Interviewer: The target is a DUF4376 domain-containing protein from Rhizobiaceae.

Target sequence: MLLKLKKDLTPIRDAALARIDREAEATRGIFMTLGSGQAMVYDQKRDEAENFMRDQDINHGEIPHLVAEAAMNQITLFDQAVIYLTMRQQWLTVSPMIEDRRLAAKAAVSLAMTPAEIEAAATVDWKLF

Starting binder: QKIKKIVLEFILILLYFLLIKNPNSEELQSIFAYFVTKLRNGDFEFTKEDRKIISDVIRKFLF

Designer: All structures and outcomes here are computed predictions, not measurements.

Interviewer: The binder's first helix gets threonine in place of Ile3, which touches the target's Ile75, and isoleucine in place of Val7, which touches Asp79. Is it predicted to attach better?

Designer: Yes, better, making this the best design so far. Thr3 only grazes Ile75, but Ile7 reaches the target's Ile83 as well as Asp79. That added hydrophobic contact may help, though neither swap appears alone.

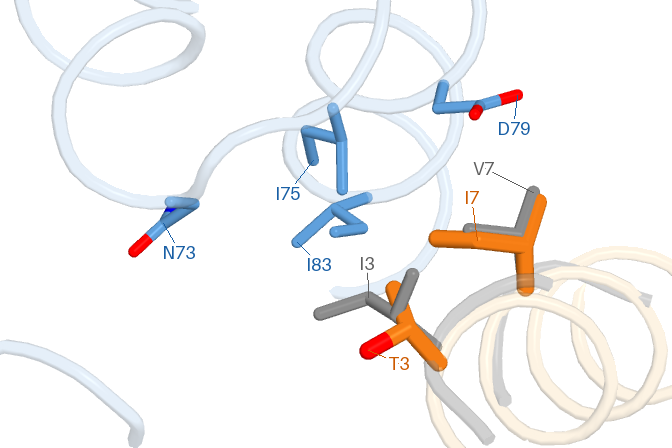
Binder swaps to Thr3 and Ile7 near target Ile75, Asp79 and Ile83, with old side chains gray, new ones orange and target residues blue. In every panel, a dashed line is a polar contact in that particular model; the text goes by what most predictions agree on, which may be fewer bonds.

Interviewer: Now threonine in place of Ile7, arginine in place of Tyr16, which rests on the target's Phe129, and valine in place of third-helix Ser55, which brushes Met53, Gln56 and Phe78. What would you anticipate?

Designer: Essentially no predicted change, so none is kept. Thr7 loses the target's Ile83 but hydrogen-bonds to Asp79, Arg16 finds no lasting partner, and Val55 meets Phe78. Gains and losses may cancel.

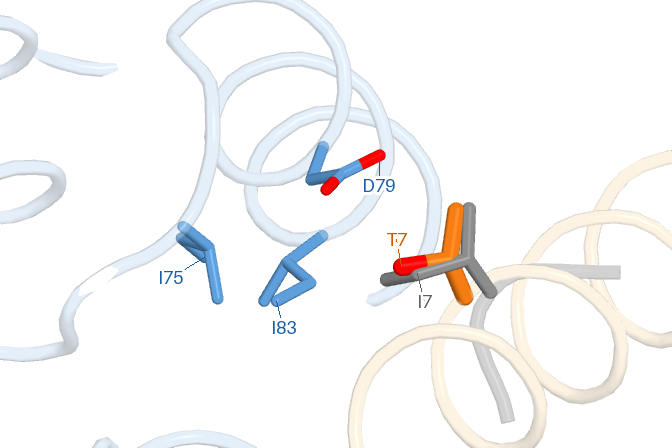
Threonine replacing binder Ile7, near target Asp79 and Ile83.

Interviewer: Would ordering histidine in place of third-helix Arg51, against the target's Phe78, and tryptophan in place of Leu62, in the tail against Gln89, give me a better binder?

Designer: No, a far worse one by prediction. His51 keeps the target's Phe78, and Trp62 meets Leu85 and hydrogen-bonds to Glu50. But the binder's Leu14 and Tyr16 lose their contacts, so the bulky ring may displace the first helix.

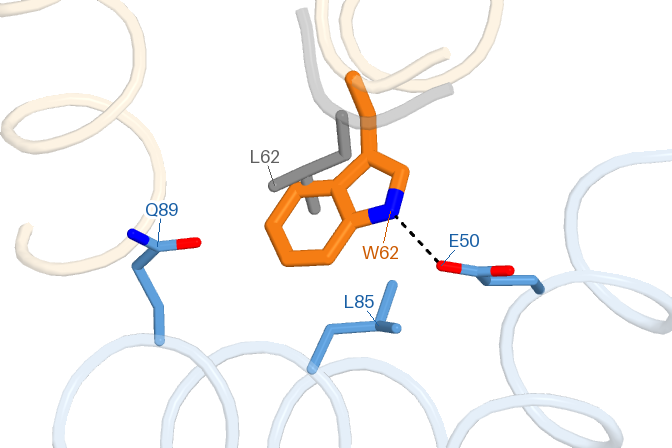
Tryptophan replacing binder Leu62, near target Glu50, Leu85 and Gln89.

Interviewer: Rate tyrosine in place of first-helix Phe17, which lies against the target's Gln89, Gln90, Thr93, Val94 and Phe129, with threonine in place of Ser55: helps, hurts or neutral?

Designer: Helps, in the prediction, and both carry forward. Tyr17 keeps those neighbours and hydrogen-bonds to the target's Gln90, while Thr55 hydrogen-bonds to Gln56. Either hydroxyl could be responsible, satisfying a glutamine at little cost in packing.

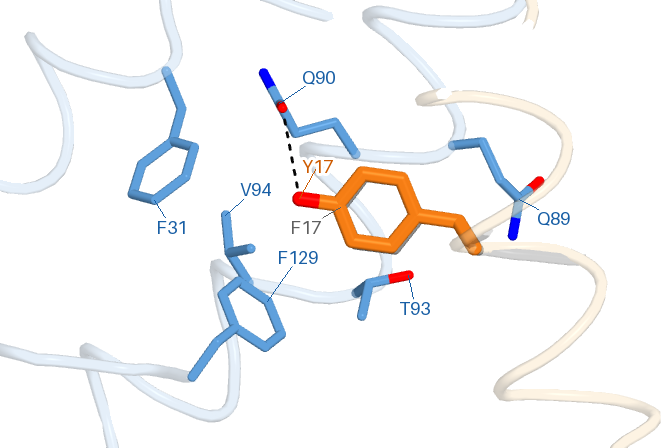
Tyrosine replacing binder Phe17, among target Gln89, Gln90, Thr93, Val94 and Phe129.

Interviewer: Take threonine in place of first-helix Leu14, phenylalanine in place of Tyr16, and aspartate in place of terminal Phe63. On the target, Leu14 touches Thr86 and Gln89, and Phe63 touches Glu50, Met53 and Arg54. Does the modelled binder attach better?

Designer: No, far less well, and it cannot be placed reliably. Threonine may be too short and polar to replace leucine, and aspartate could repel the target's Glu50.

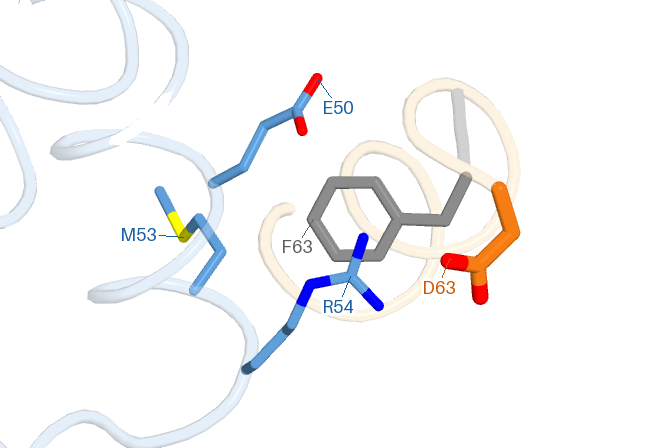
Aspartate replacing binder Phe63, overlaid on the earlier pose near target Glu50, Met53 and Arg54.

Interviewer: What would you expect from glutamate in place of Leu14, lysine in place of Tyr17, and lysine in place of third-helix Arg59, which hydrogen-bonds to the target's backbone at Met53 and Arg54?

Designer: A steep predicted decline, with no trustworthy pose. Burying new charges against the uncharged stretch around the target's Gln89 is probably costly.

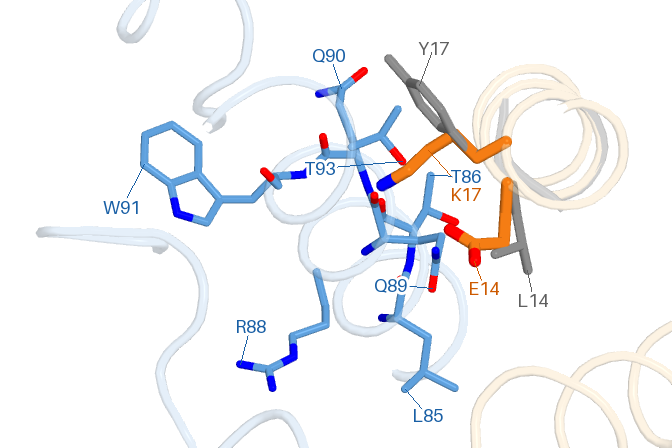
Binder swaps to Glu14 and Lys17, overlaid on the earlier pose near target Thr86, Gln89 and Gln90.

Interviewer: Would I get a better binder with phenylalanine in place of Leu14 and valine in place of both Ile54 and Ile58? Those third-helix isoleucines touch the target's Phe78, and Met53 and Leu85, respectively.

Designer: No, a much worse one is predicted. Phe14 adds the target's Leu85 and both valines keep their partners, although the binder's Phe63 leaves Met53. These contacts hardly explain so large a drop.

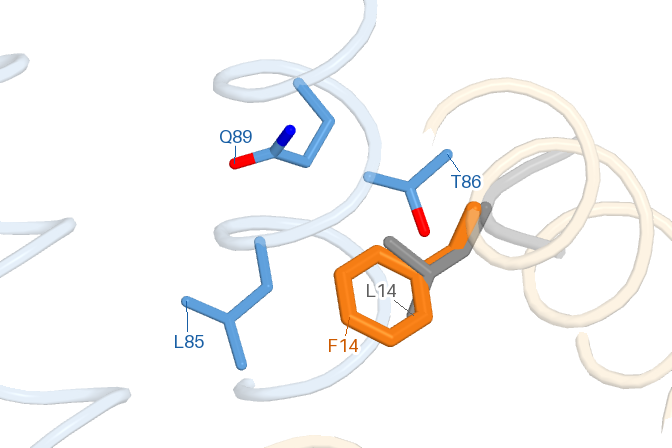
Phenylalanine replacing binder Leu14, near target Leu85, Thr86 and Gln89.

Interviewer: How do you rate asparagine in place of Leu14, isoleucine in place of Tyr16, and valine in place of Phe63?

Designer: The set is predicted to hurt badly, leaving the pose uncertain. Asparagine is near leucine's size but polar, which may suit the spot by the target's Thr86 poorly. Two aromatic rings also disappear, so the blame is unclear.

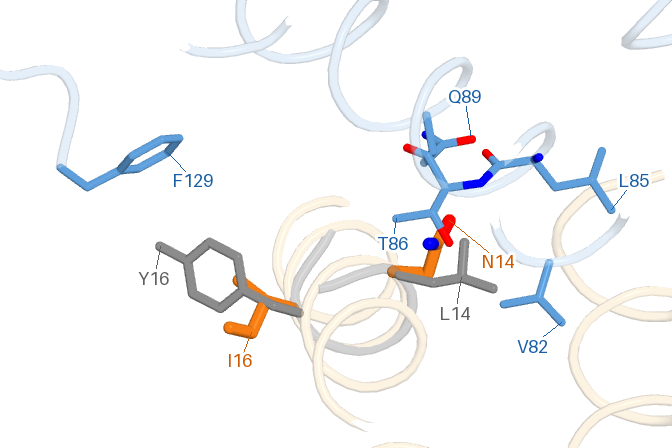
Binder swaps to Asn14 and Ile16, overlaid on the earlier pose near target Thr86, Gln89 and Phe129.

Interviewer: In the first helix, try tyrosine in place of Phe10 and glutamine in place of Ile13. Both old residues touch the target's Thr86, and Phe10 also touches Ile83. Is attachment predicted to improve?

Designer: No, it is about as before, and neither stays. Tyr10 retains both partners and the backbone hydrogen bond with the target's Thr86, while Gln13 merely skims Thr86 and Gln90. Preserving the six-membered ring may be enough.

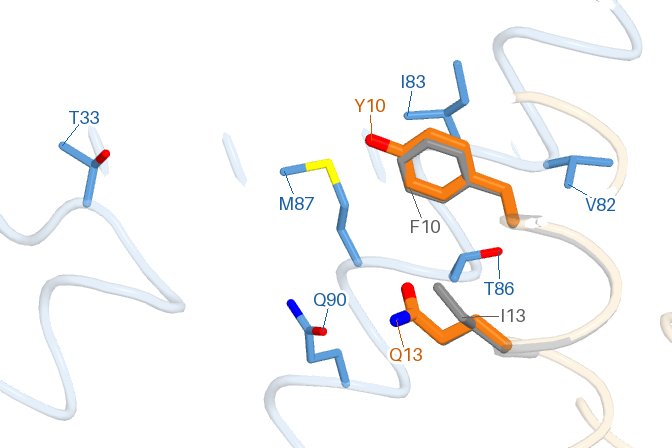
Binder swaps to Tyr10 and Gln13, near target Ile83, Thr86 and Gln90.

Interviewer: What do you anticipate from phenylalanine in place of Tyr16, glutamine in place of Phe63, and leucine in place of Phe46, a loop residue without a stable target contact?

Designer: A predicted improvement, and this becomes the best design so far. Phe16 keeps the target's Phe129, Leu46 grazes Phe78, and the binder's Arg59 now also lies against Arg54. Gln63 holds nothing steadily, so the terminal ring seems dispensable. The contacts do not single out a cause.

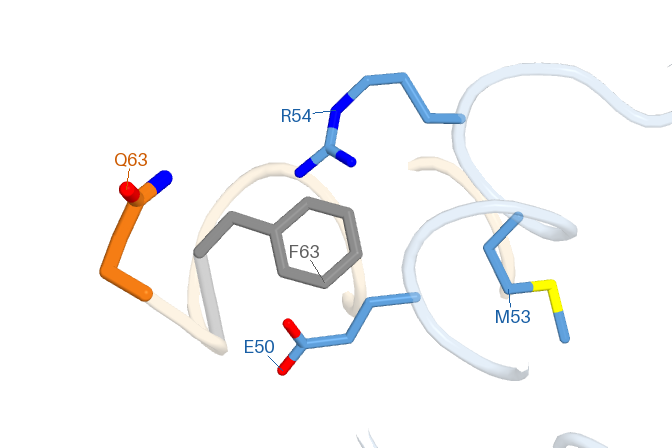
Glutamine replacing binder Phe63, near target Glu50, Met53 and Arg54.

Interviewer: Would ordering valine in place of Leu14 and arginine in place of Leu62, now against the target's Leu85, get me a better binder?

Designer: No, the prediction is far worse, with no dependable placement. Valine is shorter and less comfortable in a helix, and arginine brings charge to a hydrophobic contact. Either could matter.

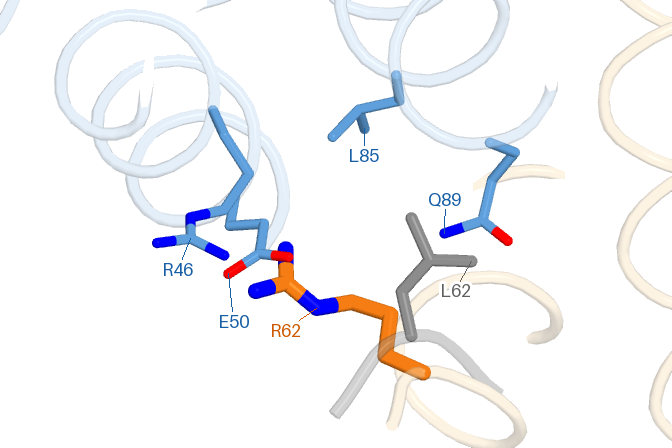
Arginine replacing binder Leu62, overlaid on the earlier pose near target Arg46, Glu50 and Leu85.

Interviewer: Rate isoleucine in place of Phe16, threonine in place of Tyr17, and methionine in place of Arg51, all at their usual contacts beforehand.

Designer: They hurt greatly in the prediction. Ile16 and Met51 keep their partners, but Thr17 reaches only the target's Gln89 and Thr93, and the binder's Thr55 loses its hydrogen bond. New contacts elsewhere apparently cannot compensate.

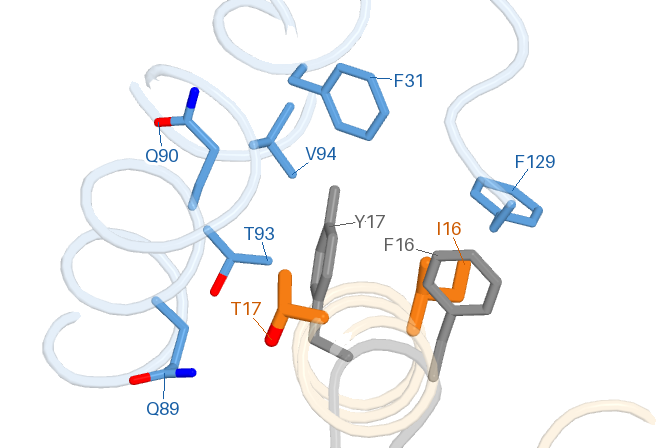
Binder swaps to Ile16 and Thr17, near target Gln89, Gln90, Thr93 and Phe129.

Interviewer: With serine in place of Tyr17 and asparagine in place of Arg59, does the modelled binder attach better?

Designer: No, less well. Asn59 touches the target's Met53 and Arg54 but keeps only the backbone hydrogen bond to Met53. Ser17 scarcely reaches Gln89 and Thr93, suggesting that a hydroxyl needs the ring to deliver it.

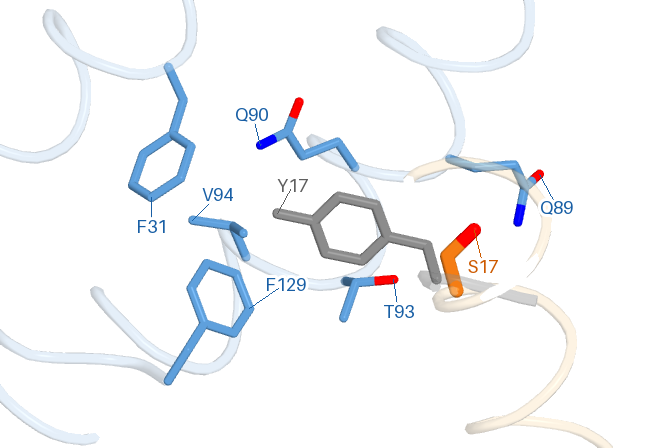
Serine replacing binder Tyr17, near target Gln89, Gln90 and Thr93.

Interviewer: What would you expect from aspartate in place of Leu14, glutamate in place of Tyr17, and tryptophan in place of Phe10, which now also touches the target's Leu34?

Designer: A large predicted decline, without a credible pose. Two acids replace side chains that lay against the target and would probably resist burial, so tryptophan's own effect is unknown.

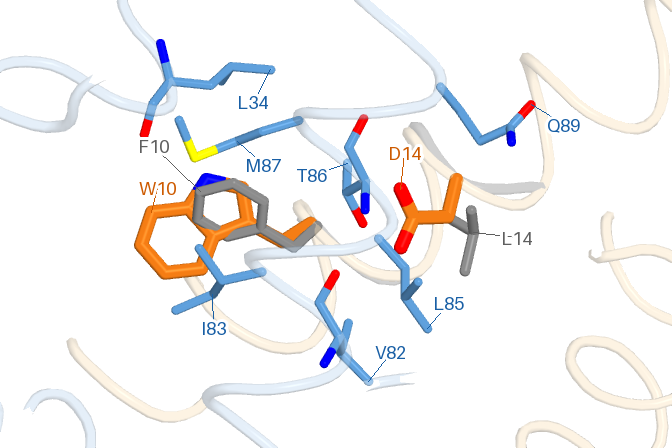
Binder swaps to Trp10 and Asp14, overlaid on the earlier pose near target Leu34, Ile83, Thr86 and Gln89.

Interviewer: Would histidine in place of Phe10 and valine in place of Arg51 make a better binder to order?

Designer: No, a far worse one is expected. His10 keeps the target's Ile83 and Thr86 but loses Leu34. Val51 still meets Phe78, while the binder's Thr55 loses its bond to Gln56. Histidine may be too small and polar, though every design replacing Arg51 also falls sharply.

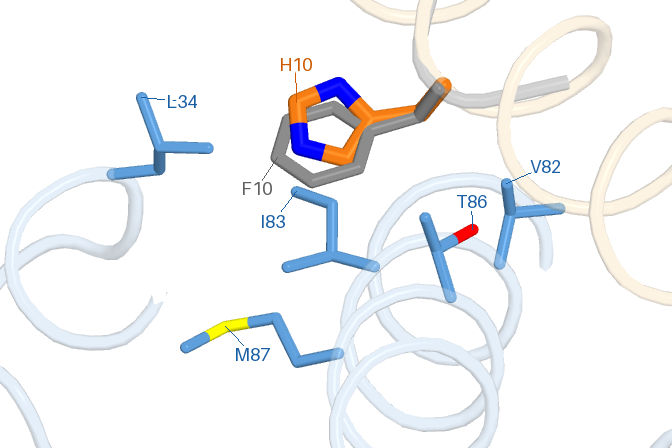
Histidine replacing binder Phe10, near target Leu34, Ile83 and Thr86.

Interviewer: Rate alanine in place of Ile13, against the target's Leu34 and Thr86, with leucine in place of Phe16, against Phe129.

Designer: The pair is predicted to hurt. Ala13 only brushes the target's Thr86, and Leu16 has no steady contact, so lost hydrophobic packing is the likely reason.

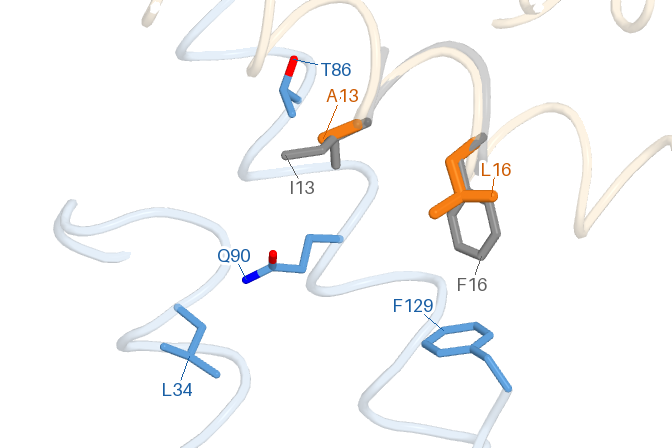
Binder swaps to Ala13 and Leu16, near target Leu34, Thr86 and Phe129.

Interviewer: Which design is best overall?

Designer: The one carrying Thr3, Ile7, Phe16, Tyr17, Leu46, Thr55 and Gln63. It is predicted to bind far better than the start, with a confidently modelled interface.

Final binder: QKTKKIILEFILILLFYLLIKNPNSEELQSIFAYFVTKLRNGDFELTKEDRKIITDVIRKFLQ

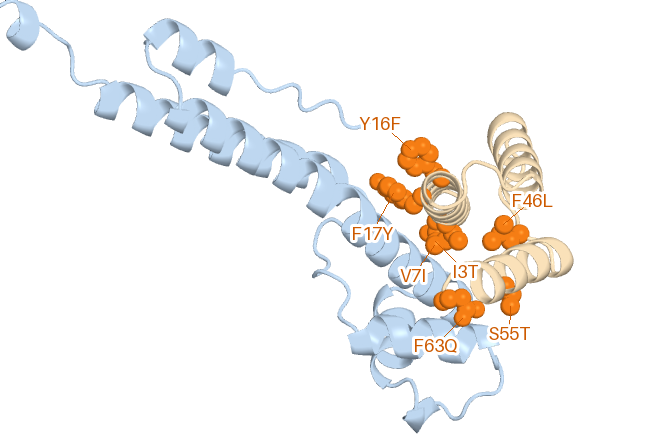
The final complex, with the target pale blue, the binder pale orange and changed side chains as orange spheres.

Interviewer: What does this target want from a binder?

Designer: The predictions favor a mostly hydrophobic first helix along the target's Asp79 to Val94. That means Ile7 by Ile83, a phenylalanine or tyrosine at binder position 10, Leu14 against Thr86 and Gln89, and Tyr17 bonding to Gln90. Binder positions 13 and 16 look more tolerant, though Ile13 and Phe16 serve well.

From the third helix and tail, they favor Arg51 and Ile54 on the target's Phe78, Ile58 and Leu62 on Leu85, Thr55 bonding to Gln56, and Arg59 bonding to the backbone. The binder's last residue can be polar.

They disfavor replacing the binder's Leu14 or Arg51, shrinking or charging Tyr17, and putting bulk or charge at position 62. Since swaps always come in groups, each preference remains an inference.